# Editing a minibinder against a histidine kinase 7TM domain protein

The target was a histidine kinase N-terminal 7TM domain-containing protein from Haloarculaceae, and the sequence used may represent one domain of it. The binding site was a largely hydrophobic helical surface, with some charged residues and adjoining loops.

Target sequence: MGSLLQVYLLGLSIGAAGCLSLSYVAWRYRPKPGTRPLAGSMLAAAFWLTTTLLSWASTDPTTAMFWRRLTYAGITLDVAFLFLFALEYGGTSGT

The binder was a 64-residue minibinder with three helices.

Starting binder sequence: QSVPDRIGALLRKAADDDDDDDADEVIEEIVEVKGELMSAIFPLQVVAGELDPERARFIFHHHQ

A model of the two together, with the target as the first chain:
Amino acid sequence: MGSLLQVYLLGLSIGAAGCLSLSYVAWRYRPKPGTRPLAGSMLAAAFWLTTTLLSWASTDPTTAMFWRRLTYAGITLDVAFLFLFALEYGGTSGT
Amino acid sequence: QSVPDRIGALLRKAADDDDDDDADEVIEEIVEVKGELMSAIFPLQVVAGELDPERARFIFHHHQ
């Protein structure tokens, strides 16, 4: 019962840590085209996964809904930053 | 080969920072690794919804 849910929560935690790590790597290559929006996208993904984790971990229904609304904000930011990444990276690497 | 190993390799490259690495290869690997991470997580979300249907129903159907 709890072990499968714990695997899911663990997966969300590992995914969030992975996205934070990817954001750091992207940030370290900053002068290159696209690295800043890519780092932002990875942070938004980490935020998305973390808010999902907190939504599932919440015992109070109102708190769970709060985190889910923030999850939608994270998804929107991820998409927005990926769009900016495509403009910056695709415009320069396509040449 | 595994997502954690690929992330570890990227972190080691970033930490060594000799600026002789091909930044394009790093950037493309980041995008690929993120995609694989998300692909692994989504099926678990479906399973979690089946294991705790009251919480899943609450998260997806209520908007108070």

All structures and outcomes were computed rather than measured, with each effect judged by comparing predicted interfaces. Each variant was made from, and compared with, the best design so far, called the current lead.

1. The D18->P edit was predicted to help binding. In the loop after binder helix 1, aspartate had made no stable contact with the target, whereas proline rested against target R28 and Y29. Its ring probably supplied useful nonpolar surface and may also have stiffened the loop. This variant became the current lead.

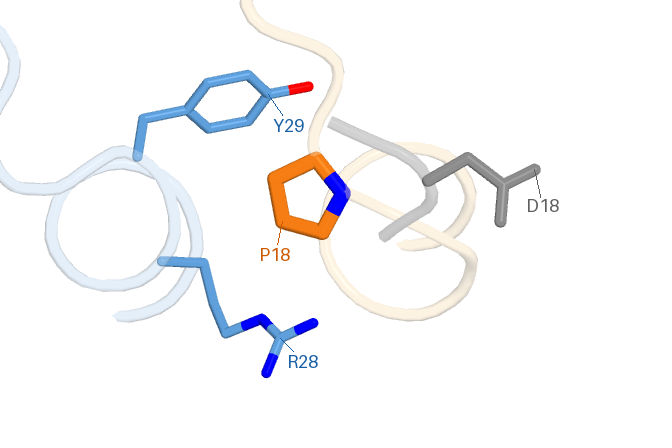
The D18->P edit near target R28 and Y29, with the old binder laid onto the new pose, the old side chain gray, the new one orange and target residues blue. Dashes in these pictures mark polar contacts in a single prediction; the text goes by what most predictions agree on, which may be fewer bonds.

2. For F58->M, in binder helix 3, the prediction was that binding held. Phenylalanine had touched target P61, while the more flexible methionine lay along T59, D60 and P61 of that loop. Binder D24 also gained a salt bridge to target K32. The added contacts brought no clear advantage, and the edit was not kept.

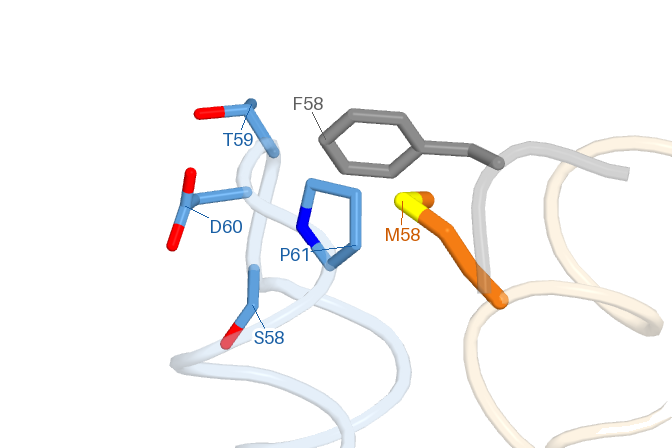
The F58->M edit beside target S58, T59, D60 and P61.

3. Engineered into the current lead, Q45->E preserved predicted binding. At this position in binder helix 2, both glutamine and glutamate lay against target Y8 and hydrogen-bonded to it. Either can accept a hydrogen bond from a tyrosine hydroxyl, which may explain their equivalence. Glutamine stayed.

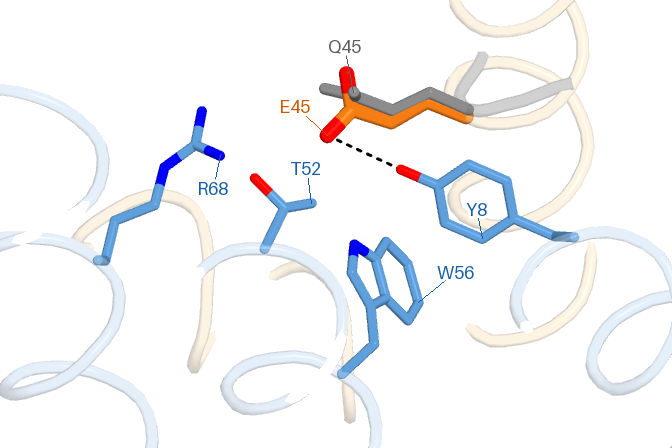
The Q45->E edit with target Y8, T52, W56 and R68.

4. Following R55->K, the binder was expected to bind as strongly as before. Arginine, in binder helix 3, had touched target L5 and W56 and hydrogen-bonded to the W56 backbone. Lysine lost L5 but kept both W56 interactions and added a bond to the backbone of target S58. Both side chains can donate to backbone carbonyls, so the exchange was plausibly even. Arginine was retained.

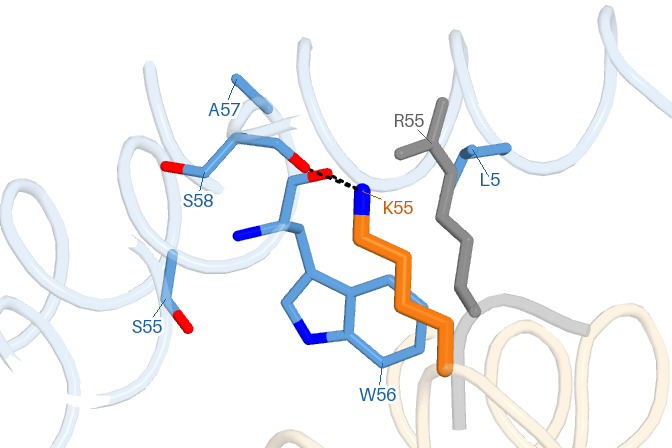
The R55->K edit with target L5, W56 and S58.

5. When L11->Y was introduced into binder helix 1, modelled binding stayed about the same. Leucine had spanned target S21, Y24 and V25, but tyrosine met only Y24. Target L22 meanwhile gained a contact with binder I7 and lost one with binder V33. The larger ring may have compensated for having fewer partners. The current lead was unchanged.

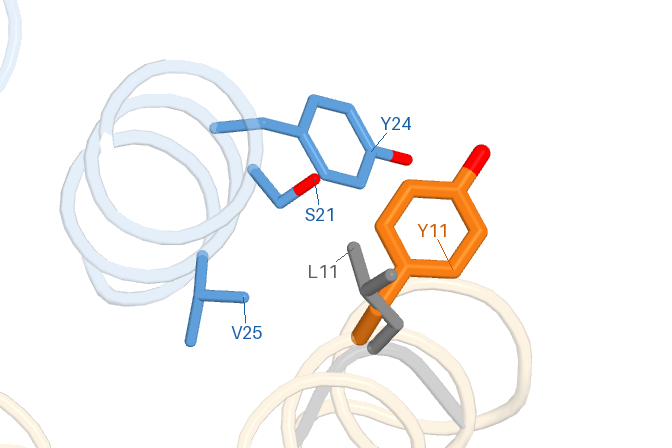
The L11->Y edit beside target S21, Y24 and V25.

6. Introducing L51->E gave an improvement in predicted binding. Leucine, late in binder helix 2, had touched target M1 and L4. Glutamate lay against target G2 and L4 and hydrogen-bonded to the backbone of L4 and L5. These backbone groups sit in the first turn of a helix, where free amide hydrogens suit a carboxylate, so helix capping was a likely cause. Binder L37 also shifted from target G15 to G18, while binder I41 and L44 gained target G11 and V7, respectively. The edit was carried forward.

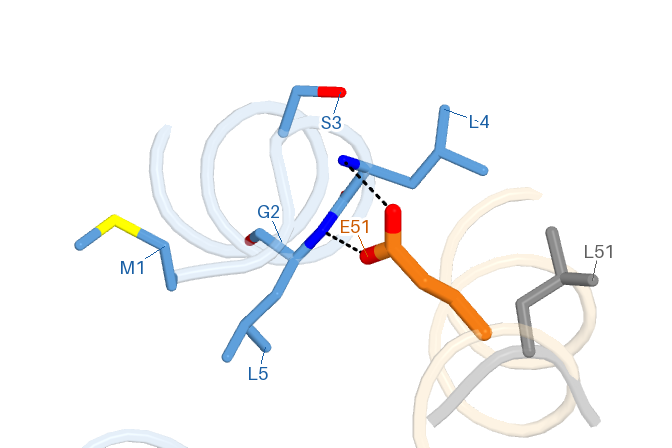
The L51->E edit with target residues M1 through L5.

7. The Q45->E edit, repeated on the new lead, was computed to be neutral for binding. Both side chains hydrogen-bonded to target Y8 and rested against Y8 and W56. The added charge found no new partner, and glutamine again stayed.

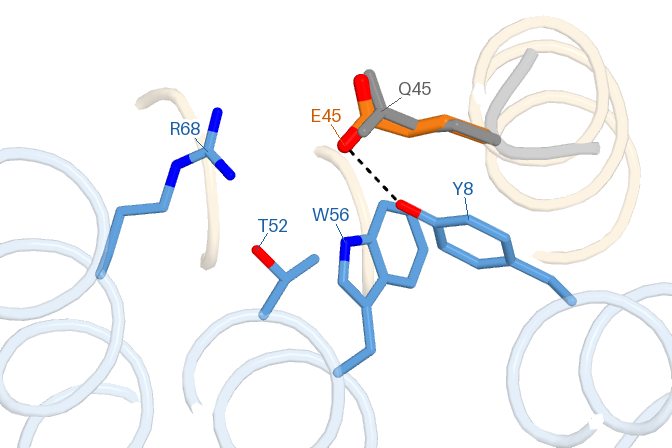
The Q45->E edit near target Y8, T52, W56 and R68.

8. For I41->F, in binder helix 2, the prediction was that binding worsened. Isoleucine had fitted against target G11 and L49, and phenylalanine reached Y8 and L12 as well. Elsewhere, binder I7 gained target L22, binder K34 gained a hydrogen bond to target S41, and binder L37 moved back from target G18 to G15. However, binder L44 lost target V7, and binder D24 lost its hydrogen bond to target Y89. The bulky ring may have disturbed the seating of the whole helix. The edit was discarded.

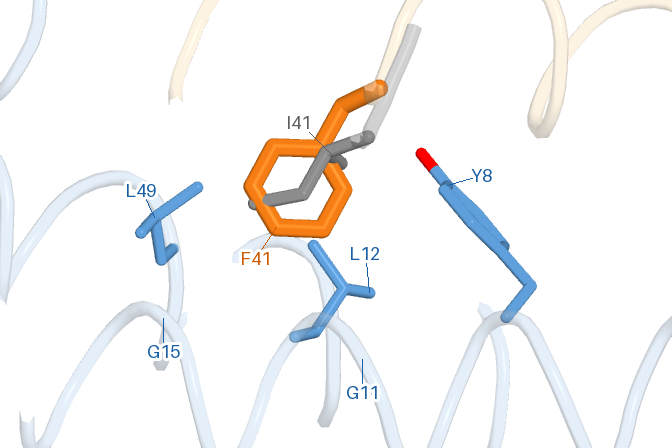
The I41->F edit among target Y8, G11, L12, G15 and L49.

9. Engineered into the current lead, E51->K loosened predicted binding. Lysine still touched target L4 but lost glutamate's contact with G2 and its backbone hydrogen bonds to L4 and L5. Binder A48 also parted from target L5. This supported the capping interpretation, since a positively charged lysine cannot accept hydrogen bonds from backbone amides. Glutamate was retained.

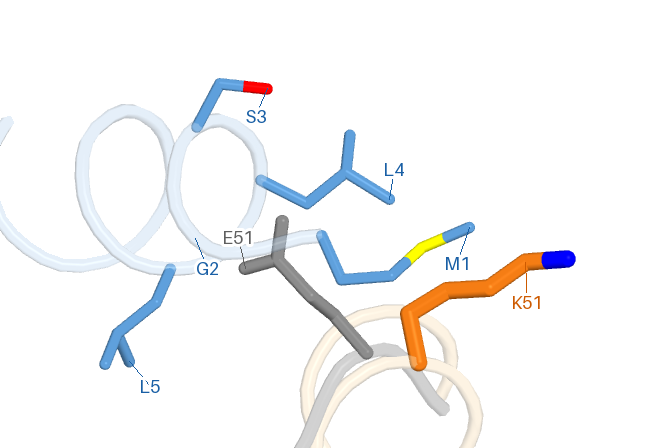
The E51->K edit with target residues M1 through L5.

10. Following K13->R, modelled binding was as strong as before. Both residues only grazed target Y29 from binder helix 1, suggesting a peripheral position. Binder E28 lost its packing against target Y89 without evident cost. The edit was not kept.

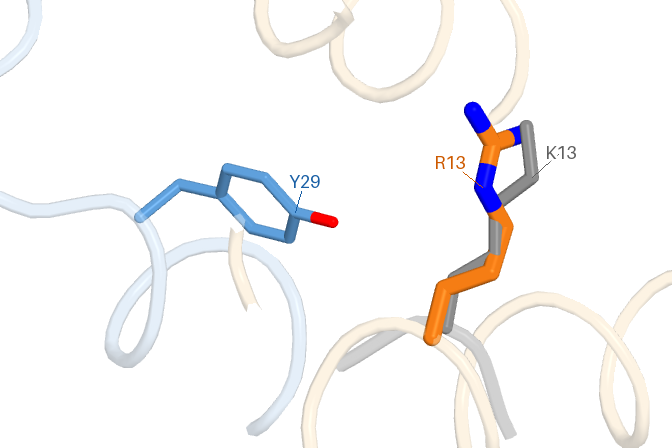
The K13->R edit near target Y29.

11. When A23->N was introduced early in binder helix 2, predicted binding weakened. Alanine had nestled against target Y29 and K32, whereas asparagine kept only K32. Binder D20 also lost its salt bridge to target K32, and binder E28 lost its hydrogen bond and packing with target Y89. The larger, polar side chain probably fitted poorly in a space suited to a methyl group. Alanine stayed.

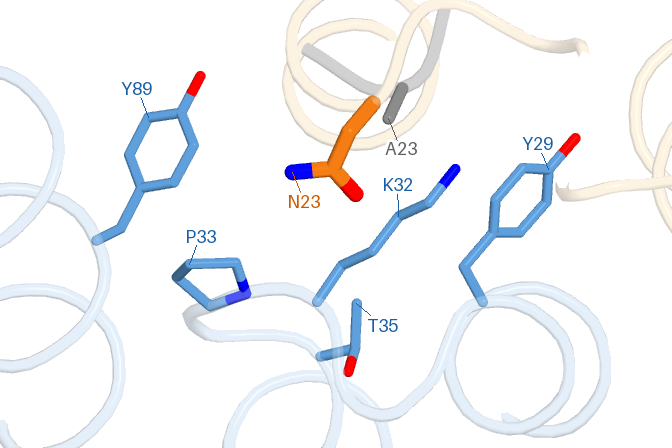
The A23->N edit among target Y29, K32, P33, T35 and Y89.

12. Introducing L11->I gave no real shift in computed binding. The beta-branched isoleucine kept leucine's contact with target S21 but lost Y24 and V25. Together with the tyrosine variant, this suggested that the exact packing at binder position 11 mattered little. Leucine remained.

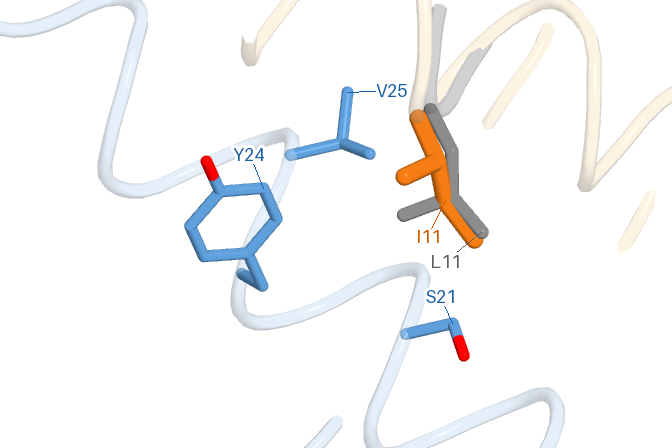
The L11->I edit beside target S21, Y24 and V25.

13. The D24->L edit, in binder helix 2, was predicted to be neutral for binding. Aspartate had hydrogen-bonded to target Y89, and leucine leaned against it instead. Tyrosine offers both a hydroxyl and a nonpolar ring, so one interaction may have replaced the other. The current lead kept aspartate.

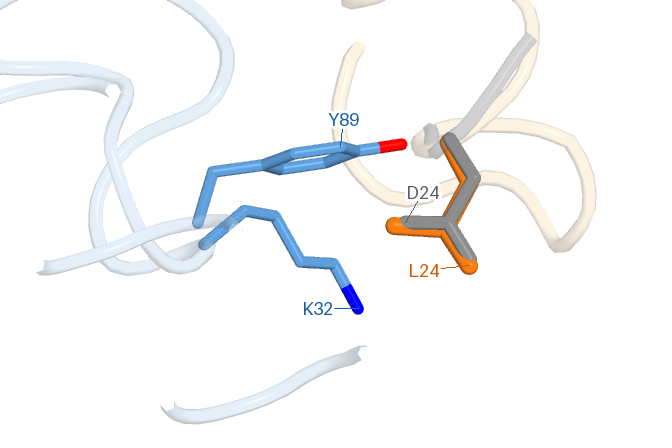
The D24->L edit with target K32 and Y89.

14. For E28->Q, a turn further along that helix, the prediction was that binding held. Glutamate had packed against target Y89 and hydrogen-bonded to it, while glutamine scarcely reached it. Target K32 switched its salt bridge from binder D20 to D24, and binder F58 lost target A64. The hydrogen bond from binder E28 thus appeared dispensable. The edit was not adopted.

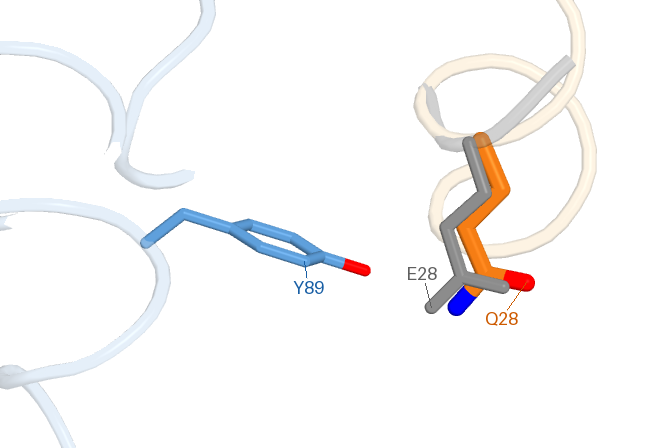
The E28->Q edit beside target Y89.

15. Engineered into the current lead, F58->M tightened predicted binding. Phenylalanine had contacted target P61 and A64, whereas methionine lay against D60 and P61, and binder A48 lost target L5. The same edit had been neutral before L51->E was adopted, so its value may have depended on how the rest of the binder sat. The contacts alone did not explain the gain. This variant became the current lead.

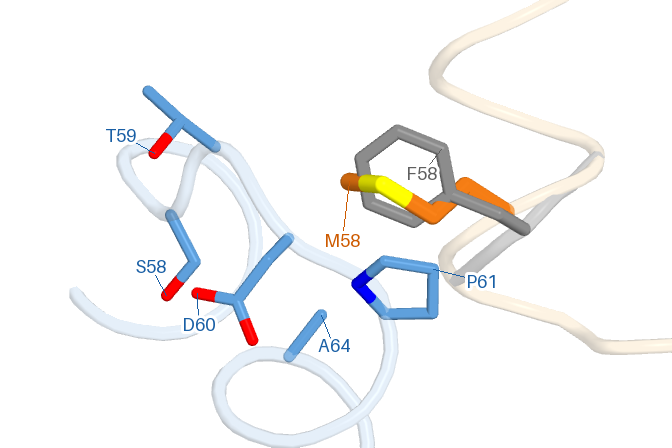
The F58->M edit with target D60, P61 and A64.

16. Following Q45->E on this lead, the binder was again expected to bind as strongly as before. Glutamate reproduced glutamine's hydrogen bond to target Y8 and its contacts with Y8 and W56, suggesting once more that the charge mattered little. Glutamine stayed.

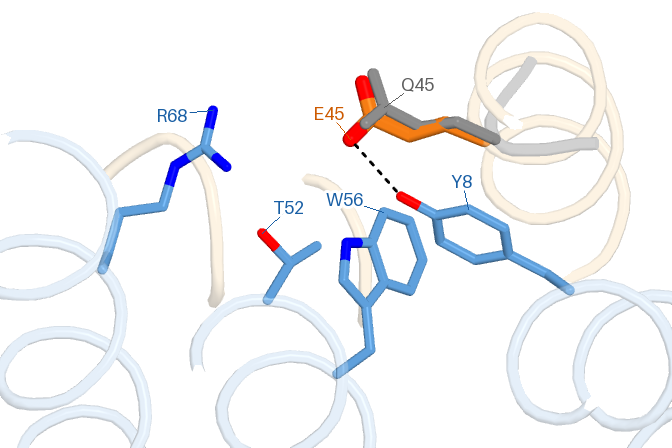
The Q45->E edit beside target Y8, T52, W56 and R68.

17. When R55->K was introduced into this lead, computed binding stayed about the same. Lysine matched arginine's hydrogen bonds to the backbone of target W56 and S58 and still touched W56, losing only L5. That contact apparently contributed little. Arginine was retained.

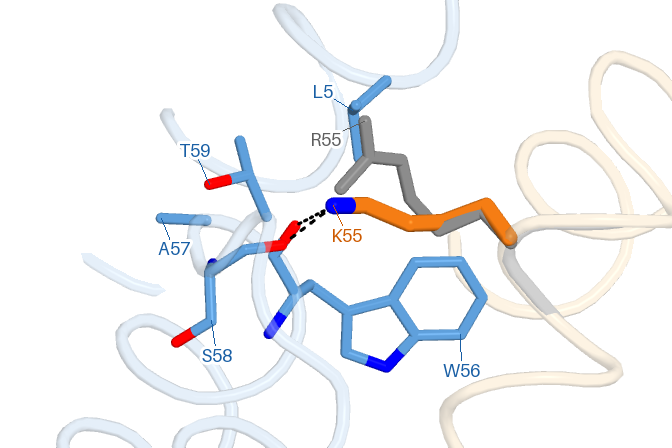
The R55->K edit near target L5, W56 and S58.

The best design overall was variant 15, carrying D18->P/L51->E/F58->M. Its predicted binding was far better than that of the starting design, and its interface was modelled with confidence.

Final binder sequence: QSVPDRIGALLRKAADDPDDDDADEVIEEIVEVKGELMSAIFPLQVVAGEEDPERARMIFHHHQ

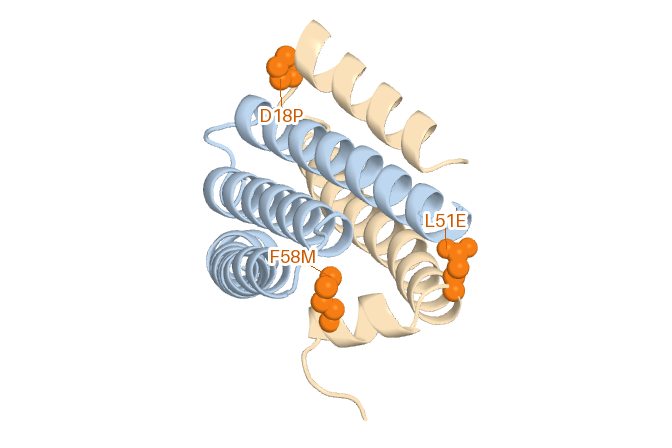
The whole final complex, with the target pale blue, the binder pale orange and the side chains of D18->P/L51->E/F58->M as orange spheres.

In the models, binder helix 2 carried most of the interface. Its I27, I30, V31 and M38 covered a hydrophobic surface including target L22, M42, W48 and F85, while its K34 paired with target D78. These positions were never edited, so their importance was inferred from contacts alone. Around that core, the predictions favored proline at binder position 18 against target R28 and Y29, a carboxylate at 51 to meet the start of the target's first helix, and, with that glutamate present, methionine at 58 against target D60 and P61.

The predictions accepted either glutamine or glutamate at binder position 45 beside target Y8, and either arginine or lysine at 55 beside the target backbone. They also tolerated the edits tried at binder positions 11, 13, 24 and 28. They favored keeping a small side chain at 23 and an aliphatic one at 41, and avoiding a larger polar residue at 23, an aromatic ring at 41 and a positive charge at 51.